# Reading an antibody interface one mutation at a time

An arginine on a loop of the target, an anti-sigma factor antagonist from Streptomycetaceae, meets both chains of our starting antibody Fv. Acidic side chains pair with its charge, and aromatic rings rest against it.

Target sequence: MSTLGINVSEAPPRTTIALTGELDLETCPQVTTVTDELRLRGTTLRVDLSGVTFIGSTSLNMLLSLRLRAEAEGGTLELTGLQHQAERVLALTGTRDLFRILPSVPPVAPGVVGACC

Starting Fv: VH: EVQLVQSGAEVKKPGASVKVSCKASGYGATVGFMHWVRQAPGQGLEWMGRILLLNGQTNYAQKFQGRVTMTRDTSISTAYMELSRLRSDDTAVYYCARKDLKYWGQGTLVTVSS VL: QSVLTQPPSVSEAPRQRVTISCSGSSSNLGRDDPHWYQQLPGKAPKLLIYYANKRAAGVSDRFSGSKSGTSASLAISGLQSEDEADYYCAAWDSRRLAEVFGGGTKLTVL

Predicted starting complex, target first:
């Protein structure tokens, strides 16, 4: 049975959702349930995937849908913490340029789910 | 749709604590945020905080930091709000609410009197 | 002291139109589109308007909302006696990291 941890951190104008574990058909709806309750207007929603070692079509579709929603509401979506497998999926599917992706930078001072959903 | 049923009215003395429960049903009952809002007699609405039901992460309004504790038991789809060191001005109806304050419980009257 | 400012009361005759104002600041209404709630005596609040101008399911088209800058308005047309209630605006405040409410407006239909 798949498990997923979701942590929400708010530091306006940014809201960060850190995901840990498996993003699949069973767990992506949990992410959507949480994000549906967030007001995205005027915010940058950052999805931190550093705890997610694998994405497939389910998680990719969820992320694409979340990007569309954020833009429709006057916010933006950023991705951070992509591991090698996730980077390859975005490259092979041609979707990398659709996302704003932050480079991984070591801390110095105080980054396809898939159709869950 | 979400339905929220709260525990019954309580009478407390100053200095005591109260723990109000809110049982949720419907889609997403164990995942999203549960908010707590209170209303003193004849007064307006006052947001107290929220808890992410999936993992128990909380965010409390500054006024209640140190006195409020929000918890949940996902096995019975129930959230709790506990307010300690009660004072007479904590007399209020306490509401739970879901889906960005769209669905509200029926309210729980807490009376603090000596 | 409510963070959002509403008039404490408004009144108007049946079948007329009334507006209820809500004033905030850059950290709340300047960044967020507010919700509006109706509260009948002894009842829990009921969502009327979300995201400034969208009506909740089952809410009459006599209710409408708008926002400009750090101010918002709820308008009620065709006033009926059952519209007598308290009305609250609410918004997320990014500085407080909290939901903030107006002090409420009591509507009387005379």
């Amino acid at each position: 049975m798949s498990t997923l941890g979701i942590n929400v951190s708010e530091a306006p104008p940014r809201t960060t959702i850190a995901l840990t574990g498996e993003l699949d058909l069973e767990t992506c709806p949990q992410v959507t349930t949480v994000t549906d309750e967030l007001r995205l207007r005027g915010t940058t929603l950052r999805v931190d995937l550093s705890g997610v070692t694998f994405i497939g079509s389910t998680s990719l579709n969820m992320l694409l849908s979340l990007r569309l929603r954020a833009e429709a509401e006057g916010g933006t979506l950023e991705l951070t913490g992509l591991q090698h497998q996730a980077e390859r999926v975005l490259a092979l599917t041609g979707t990398r340029d659709l996302f704003r992706i932050l480079p991984s930078v070591p801390p110095v001072a105080p980054g396809v789910v898939g159709a869950c959903c | 749709e979400v339905q929220l049923v709260q525990s019954g009215a309580e009478v407390k003395k100053p200095g005591a604590s109260v723990k109000v429960s809110c049982k949720a049903s419907g889609y997403g009952a164990t995942v999203g945020f549960m908010h707590w809002v209170r209303q003193a007699p004849g007064q307006g609405l006052e947001w107290m905080g929220r808890i992410l039901l999936l993992n128990g992460q909380t965010n409390y309004a500054q006024k209640f930091q140190g006195r409020v504790t929000m918890t949940r038991d996902t096995s019975i789809s129930t959230a709790y709000m506990e307010l300690s060191r009660l004072r007479s001005d904590d007399t209020a109806v306490y509401y739970c609410a879901r889906k960005d304050l769209k669905y509200w419980g029926q309210g729980t009257l807490v009376t603090v009197s000596s | 002291q409510s963070v959002l400012t509403q008039p404490p009361s408004v009144s108007e005759a049946p079948r007329q139109r009334v507006t209820i104002s809500c004033s905030g600041s850059s950290s709340n209404l300047g960044r967020d589109d507010p919700h509006w709630y109706q509260q009948l005596p002894g009842k829990a609040p009921k969502l009327l308007i979300y995201y400034a101008n969208k009506r909740a399911a089952g809410v009459s088209d006599r209710f409408s909302g708008s926002k400009s800058g750090t101010s918002a308005s709820l308008a009620i047309s065709g006033l009926q006696s059952e519209d007598e209630a308290d009305y609250y605006c609410a918004a997320w405040d990014s500085r407080r990291l909290a939901e903030v409410f107006g002090g409420g407006t009591k509507l009387t239909v005379l």

That arginine is target R39. Nearby, the heavy chain covers a target helix carrying Q30, T33, V34 and E37, along with a strand carrying I6, V8 and E10. The light chain reaches target loop residues P12 and R41. Numbering runs sequentially along each chain and follows no antibody scheme.

All structures and binding effects here are computed, and none is measured. Each variant is made from and compared with the best design so far, the incumbent.

1. Is heavy-chain D100N harmful or helpful to the complex? Result: Helpful, by a large predicted margin. This CDR-H3 aspartate forms a salt bridge with target R39. Asparagine gives that up, instead lying against target E37 and hydrogen-bonding to its backbone. A neutral amide plausibly sits more comfortably beside the acidic E37, and it can donate a hydrogen bond where a carboxylate cannot. This variant becomes the incumbent.

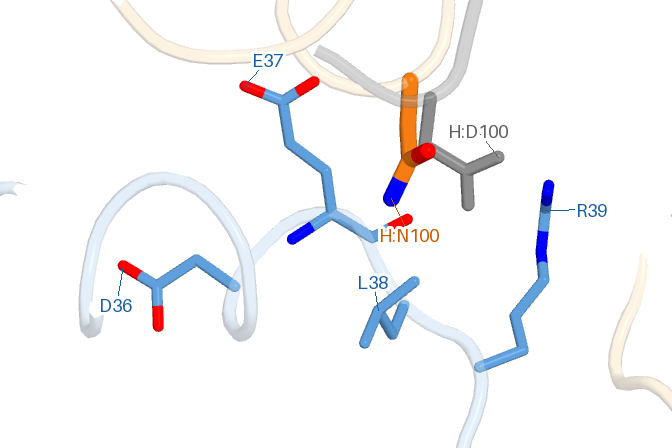
Heavy-chain D100N, with the old side chain in gray, the new one in orange, and target D36, E37, L38 and R39 in blue. In every panel, a dashed line is a polar contact in that particular model; the text counts only contacts that most of the models share.

2. Gain, loss or no change from heavy-chain L52D? Result: A large predicted loss. The CDR-H2 leucine rests on target V34 in the helix. The aspartate variant cannot be placed reliably, so its contacts are unknown, but putting a charge against a nonpolar surface is probably costly. Leucine stays.

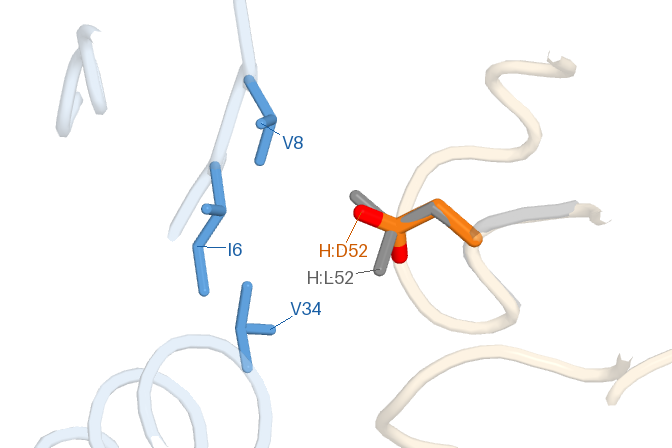
Heavy-chain L52D, laid onto the earlier design's pose, with target I6, V8 and V34.

3. Is light-chain Y51P affinity-enhancing, affinity-reducing or affinity-neutral? Result: Affinity-enhancing, as modelled. The CDR-L2 tyrosine only grazes target D36 and R69, and proline only grazes target R39. Proline might steady the loop, but the contacts do not explain the gain. The mutation is carried forward.

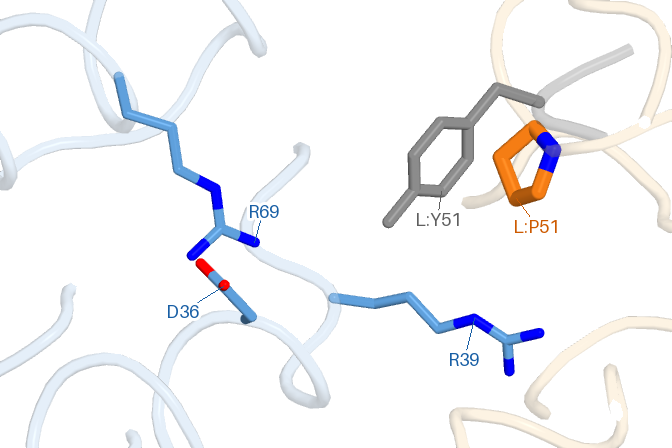
Light-chain Y51P with target D36, R39 and R69.

4. Which direction does affinity move with heavy-chain V31L? Result: Downward, in the prediction. Both side chains at this CDR-H1 position touch target Q30 and T33. Elsewhere, however, heavy-chain L52 loses target V34, and heavy-chain R98 loses its salt bridge to target E37. The longer leucine may nudge the antibody off the helix. Valine is retained.

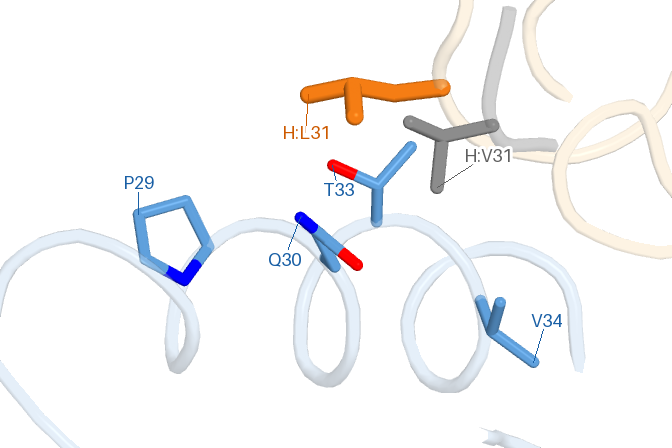
Heavy-chain V31L beside target P29, Q30, T33 and V34.

5. Is binding gained or reduced with heavy-chain F33H? Result: Predicted binding is sharply reduced. The CDR-H1 phenylalanine lies against target E37 and L38, with a backbone hydrogen bond to E37. Histidine keeps the E37 contacts and adds a hydrogen bond there, while heavy-chain N100 gains one to target R39. But the L38 contact goes, as do heavy-chain L52's contact with target V34 and heavy-chain R98's bridge to E37. Extra hydrogen bonds seem a poor trade for nonpolar packing. The incumbent stands.

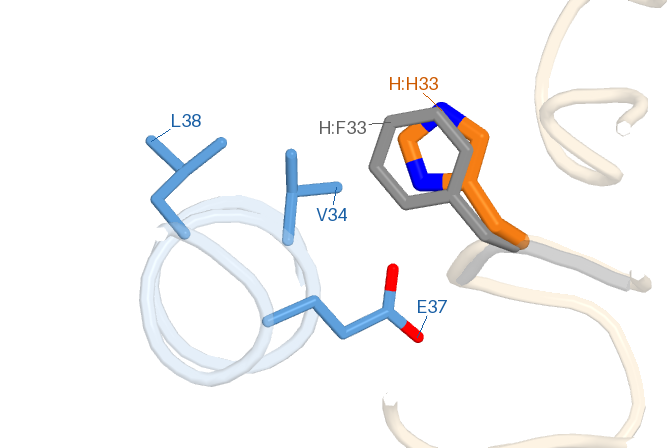
Heavy-chain F33H with target V34, E37 and L38.

6. Does heavy-chain N100R reduce affinity for the target? Result: Yes, computed affinity falls. Arginine touches target E37 and R39 but lacks asparagine's bond to the E37 backbone, and its charge lands near target R39 and R69, which probably repel it. Heavy-chain F33 also loses target L38, and the bridge from heavy-chain R98 to E37 breaks. Asparagine stays.

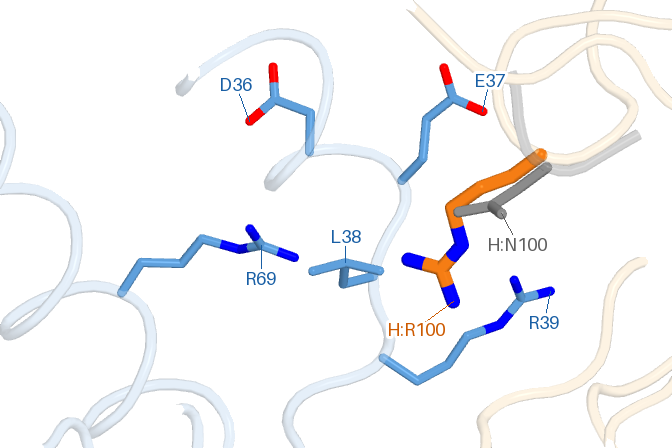
Heavy-chain N100R with target E37, R39 and R69.

7. Is heavy-chain N100M harmful or helpful? Result: Neither; it is predicted to be roughly neutral. Methionine forgoes the hydrogen bond to the target E37 backbone and leans on E37 and R39. Since it matches asparagine while aspartate and arginine trail, being uncharged may matter more here than that bond. The incumbent is unchanged.

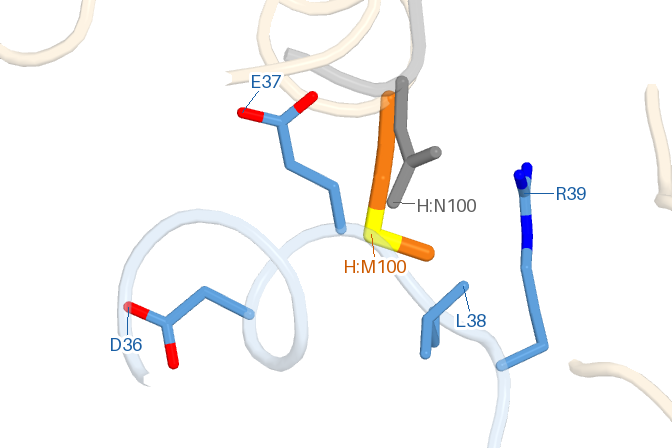
Heavy-chain N100M beside target D36, E37, L38 and R39.

8. Gain, loss or no change from light-chain W92R? Result: A predicted gain. The CDR-L3 tryptophan rests against target R39. Arginine preserves that contact and adds a salt bridge to target E10, a likely source of the benefit. Meanwhile, heavy-chain F33 picks up target V8, and light-chain D32 stops packing against R39. This variant is the new incumbent.

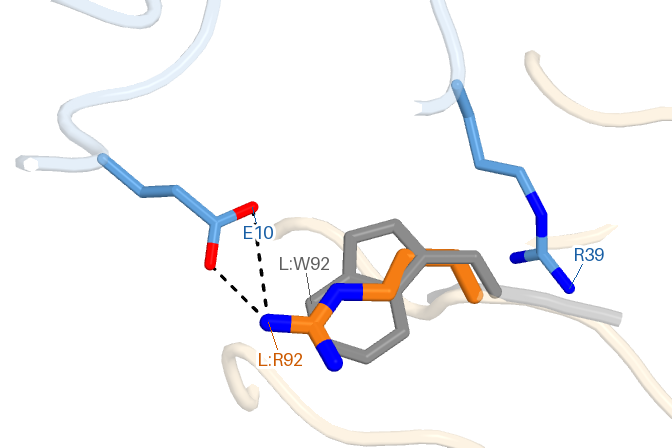
Light-chain W92R with target E10 and R39.

9. Is light-chain H35Y affinity-enhancing, affinity-reducing or affinity-neutral? Result: Affinity-neutral, as modelled. In the incumbent, this CDR-L1 histidine only brushes target R39, and tyrosine does likewise. Light-chain D32 and P51 gain packing against target R41 and R39 respectively, while light-chain D33 and E99 lose salt bridges to those same arginines. These shifts may cancel out. Histidine is kept.

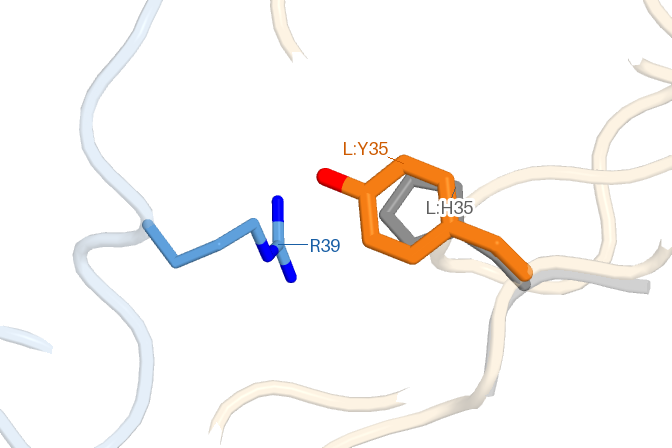
Light-chain H35Y beside target R39.

10. Which direction does affinity move with heavy-chain F33K? Result: Steeply downward, in the prediction. Phenylalanine now lies against target V8 and E37, keeping its backbone hydrogen bond to E37. The lysine variant yields no trustworthy binding arrangement, so we can only infer that a charge suits this spot badly, even with the acidic E37 nearby. The incumbent holds.

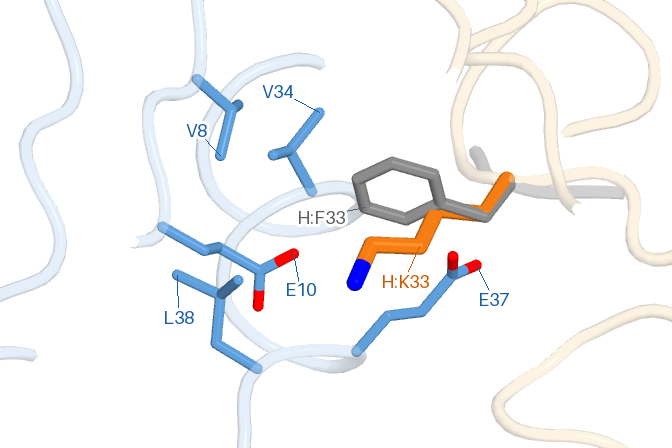
Heavy-chain F33K with target V8, E10, V34, E37 and L38.

11. Is binding gained or reduced with heavy-chain F33I? Result: Predicted binding is reduced. Isoleucine retains the packing and backbone bond with target E37 but misses target V8. Heavy-chain K99 comes into contact with E37, while heavy-chain N100 loses its hold there. Staying nonpolar may soften the loss relative to histidine or lysine, yet the branched side chain apparently cannot replace the ring. Phenylalanine stays.

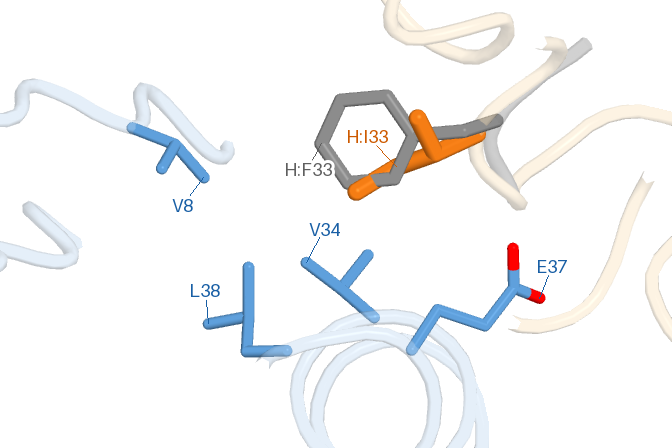
Heavy-chain F33I beside target V8, V34, E37 and L38.

12. Does light-chain H35N reduce affinity? Result: No, it leaves computed affinity about where it is. Asparagine, like histidine, hardly reaches target R39. The salt bridge to target R41 passes from light-chain D33 to D32, which also packs against it, so the neighbouring acid may simply stand in. The mutation is not adopted.

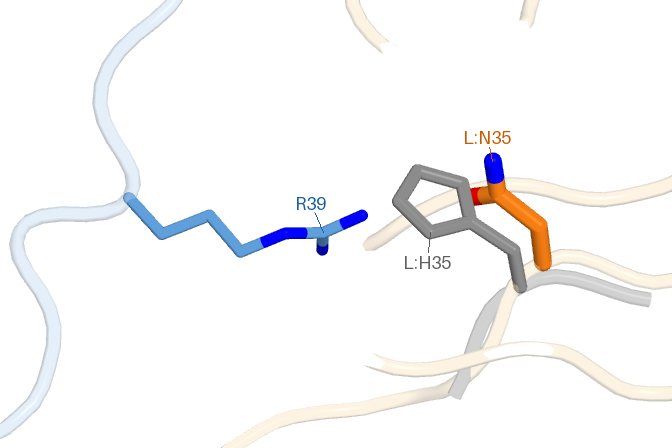
Light-chain H35N with target R39.

13. Is light-chain R92Y harmful or helpful to the complex? Result: Harmful, as modelled. Tyrosine still rests against target R39, but it offers target E10 a hydrogen bond in place of a salt bridge. This suggests that E10 prefers a charged partner to a merely polar one. Arginine is retained.

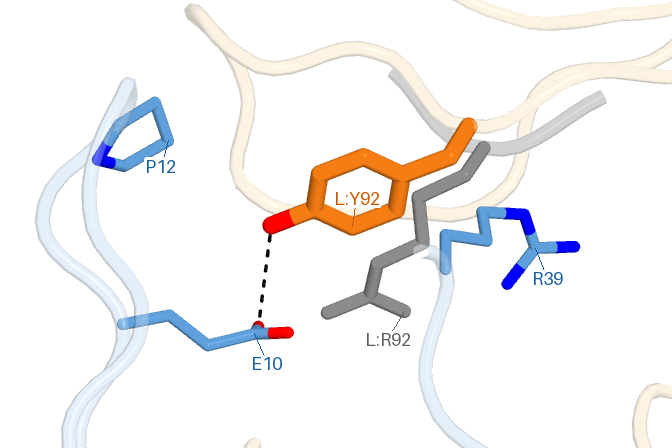
Light-chain R92Y with target E10, P12 and R39.

14. Gain, loss or no change from heavy-chain L54N? Result: Essentially no predicted change. The CDR-H2 leucine sits on target I6, whereas asparagine only skims I6, Q30 and V34. Target R39 gains a hydrogen bond from heavy-chain N100 and packing from light-chain D32. Either these compensate, or the leucine contributes little. The incumbent stands.

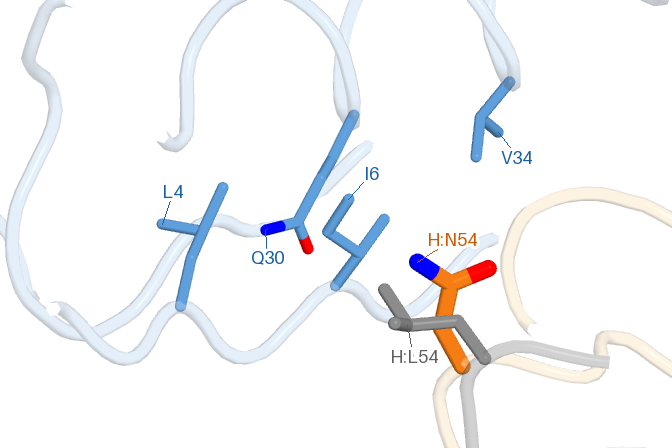
Heavy-chain L54N beside target L4, I6, Q30 and V34.

15. Is heavy-chain F33T affinity-enhancing, affinity-reducing or affinity-neutral? Result: Strongly affinity-reducing, in the prediction. Threonine keeps the backbone bond to target E37 and adds another hydrogen bond to it, but the ring's packing against target V8 and E37 vanishes. Heavy-chain L52 also loses target V34. As with histidine, a polar contact appears unable to repay the lost packing. Phenylalanine stays.

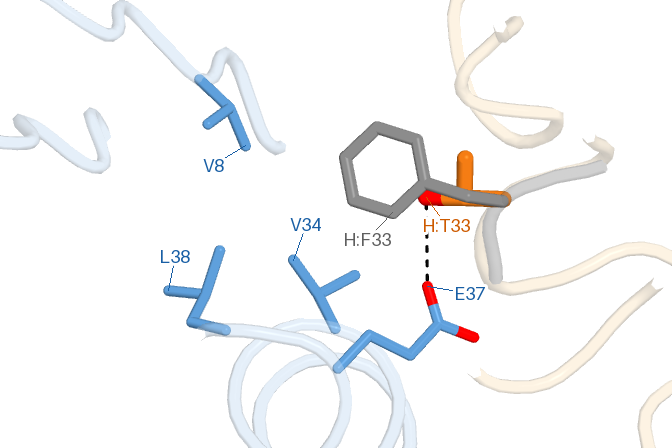
Heavy-chain F33T with target V8, V34, E37 and L38.

16. Which direction does affinity move with light-chain S94V? Result: Nowhere; predicted affinity stays roughly put. Serine and valine both touch target P12 from CDR-L3, and the added nonpolar surface brings no evident benefit. Serine is kept.

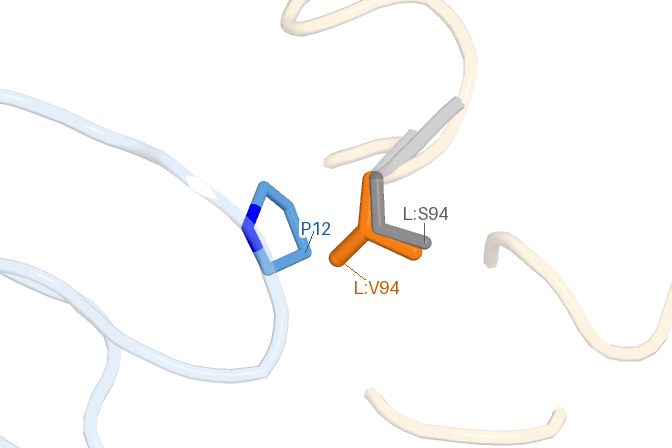
Light-chain S94V beside target P12.

17. Is binding gained or reduced with light-chain R92G? Result: Modelled binding is reduced. Without a side chain, glycine loses the salt bridge to target E10 and nearly all contact with target R39. Tyrosine keeps the R39 contact and also falls short, which points to the salt bridge as arginine's main asset. Arginine stays.

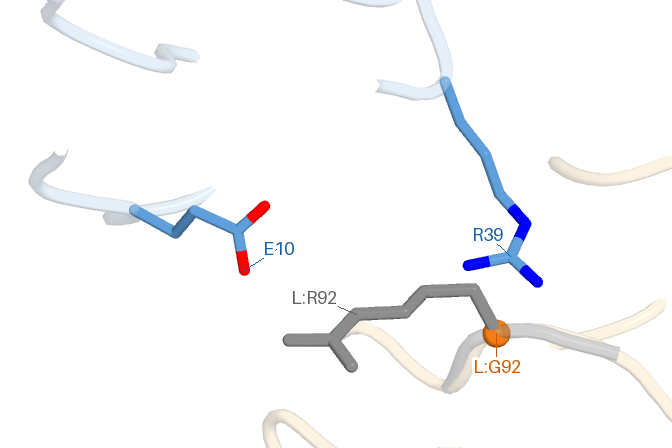
Light-chain R92G with target E10 and R39.

The best design overall combines heavy-chain D100N with light-chain Y51P/W92R. It is predicted to bind far better than the starting Fv, and its interface is modelled with confidence.

Final Fv: VH: EVQLVQSGAEVKKPGASVKVSCKASGYGATVGFMHWVRQAPGQGLEWMGRILLLNGQTNYAQKFQGRVTMTRDTSISTAYMELSRLRSDDTAVYYCARKNLKYWGQGTLVTVSS VL: QSVLTQPPSVSEAPRQRVTISCSGSSSNLGRDDPHWYQQLPGKAPKLLIYPANKRAAGVSDRFSGSKSGTSASLAISGLQSEDEADYYCAARDSRRLAEVFGGGTKLTVL

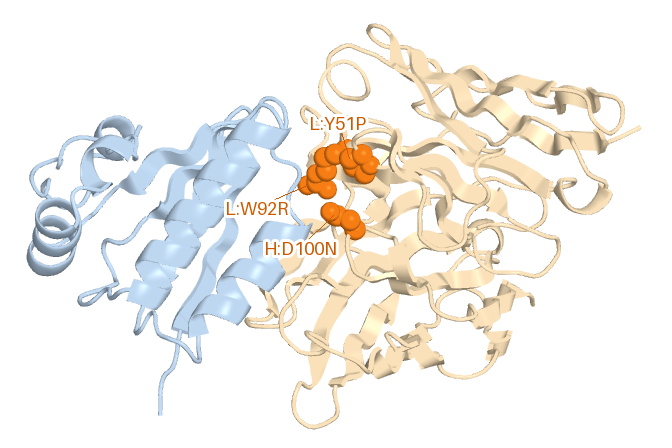
The whole final complex, with the target in pale blue, the antibody in pale orange and the mutated side chains as orange spheres.

What does this target want from a binder? Along its helix and strand, the predictions favor well-fitted nonpolar side chains: phenylalanine at heavy-chain 33 against target V8 and E37, leucine at heavy-chain 52 against target V34, and a compact valine at heavy-chain 31. Heavy-chain N55 and Q57 add hydrogen bonds to the strand's backbone, though no variant tests them.

Charge needs careful placement. The predictions favor an uncharged asparagine or methionine at heavy-chain 100, beside target E37, and arginine at light-chain 92, which joins heavy-chain R50 in pairing with target E10. In the final model, light-chain D32 and E99 pair with target R39, and light-chain D33 with target R41. Proline is preferred to tyrosine at light-chain 51 for unclear reasons, while heavy-chain 54 and light-chain 35 and 94 tolerate the mutations tried.

The predictions argue against aspartate at heavy-chain 52, extra bulk at heavy-chain 31, either charge at heavy-chain 100 and giving up the arginine at light-chain 92. Most consistently, they disfavor a polar or charged side chain at heavy-chain 33, even one that adds a hydrogen bond.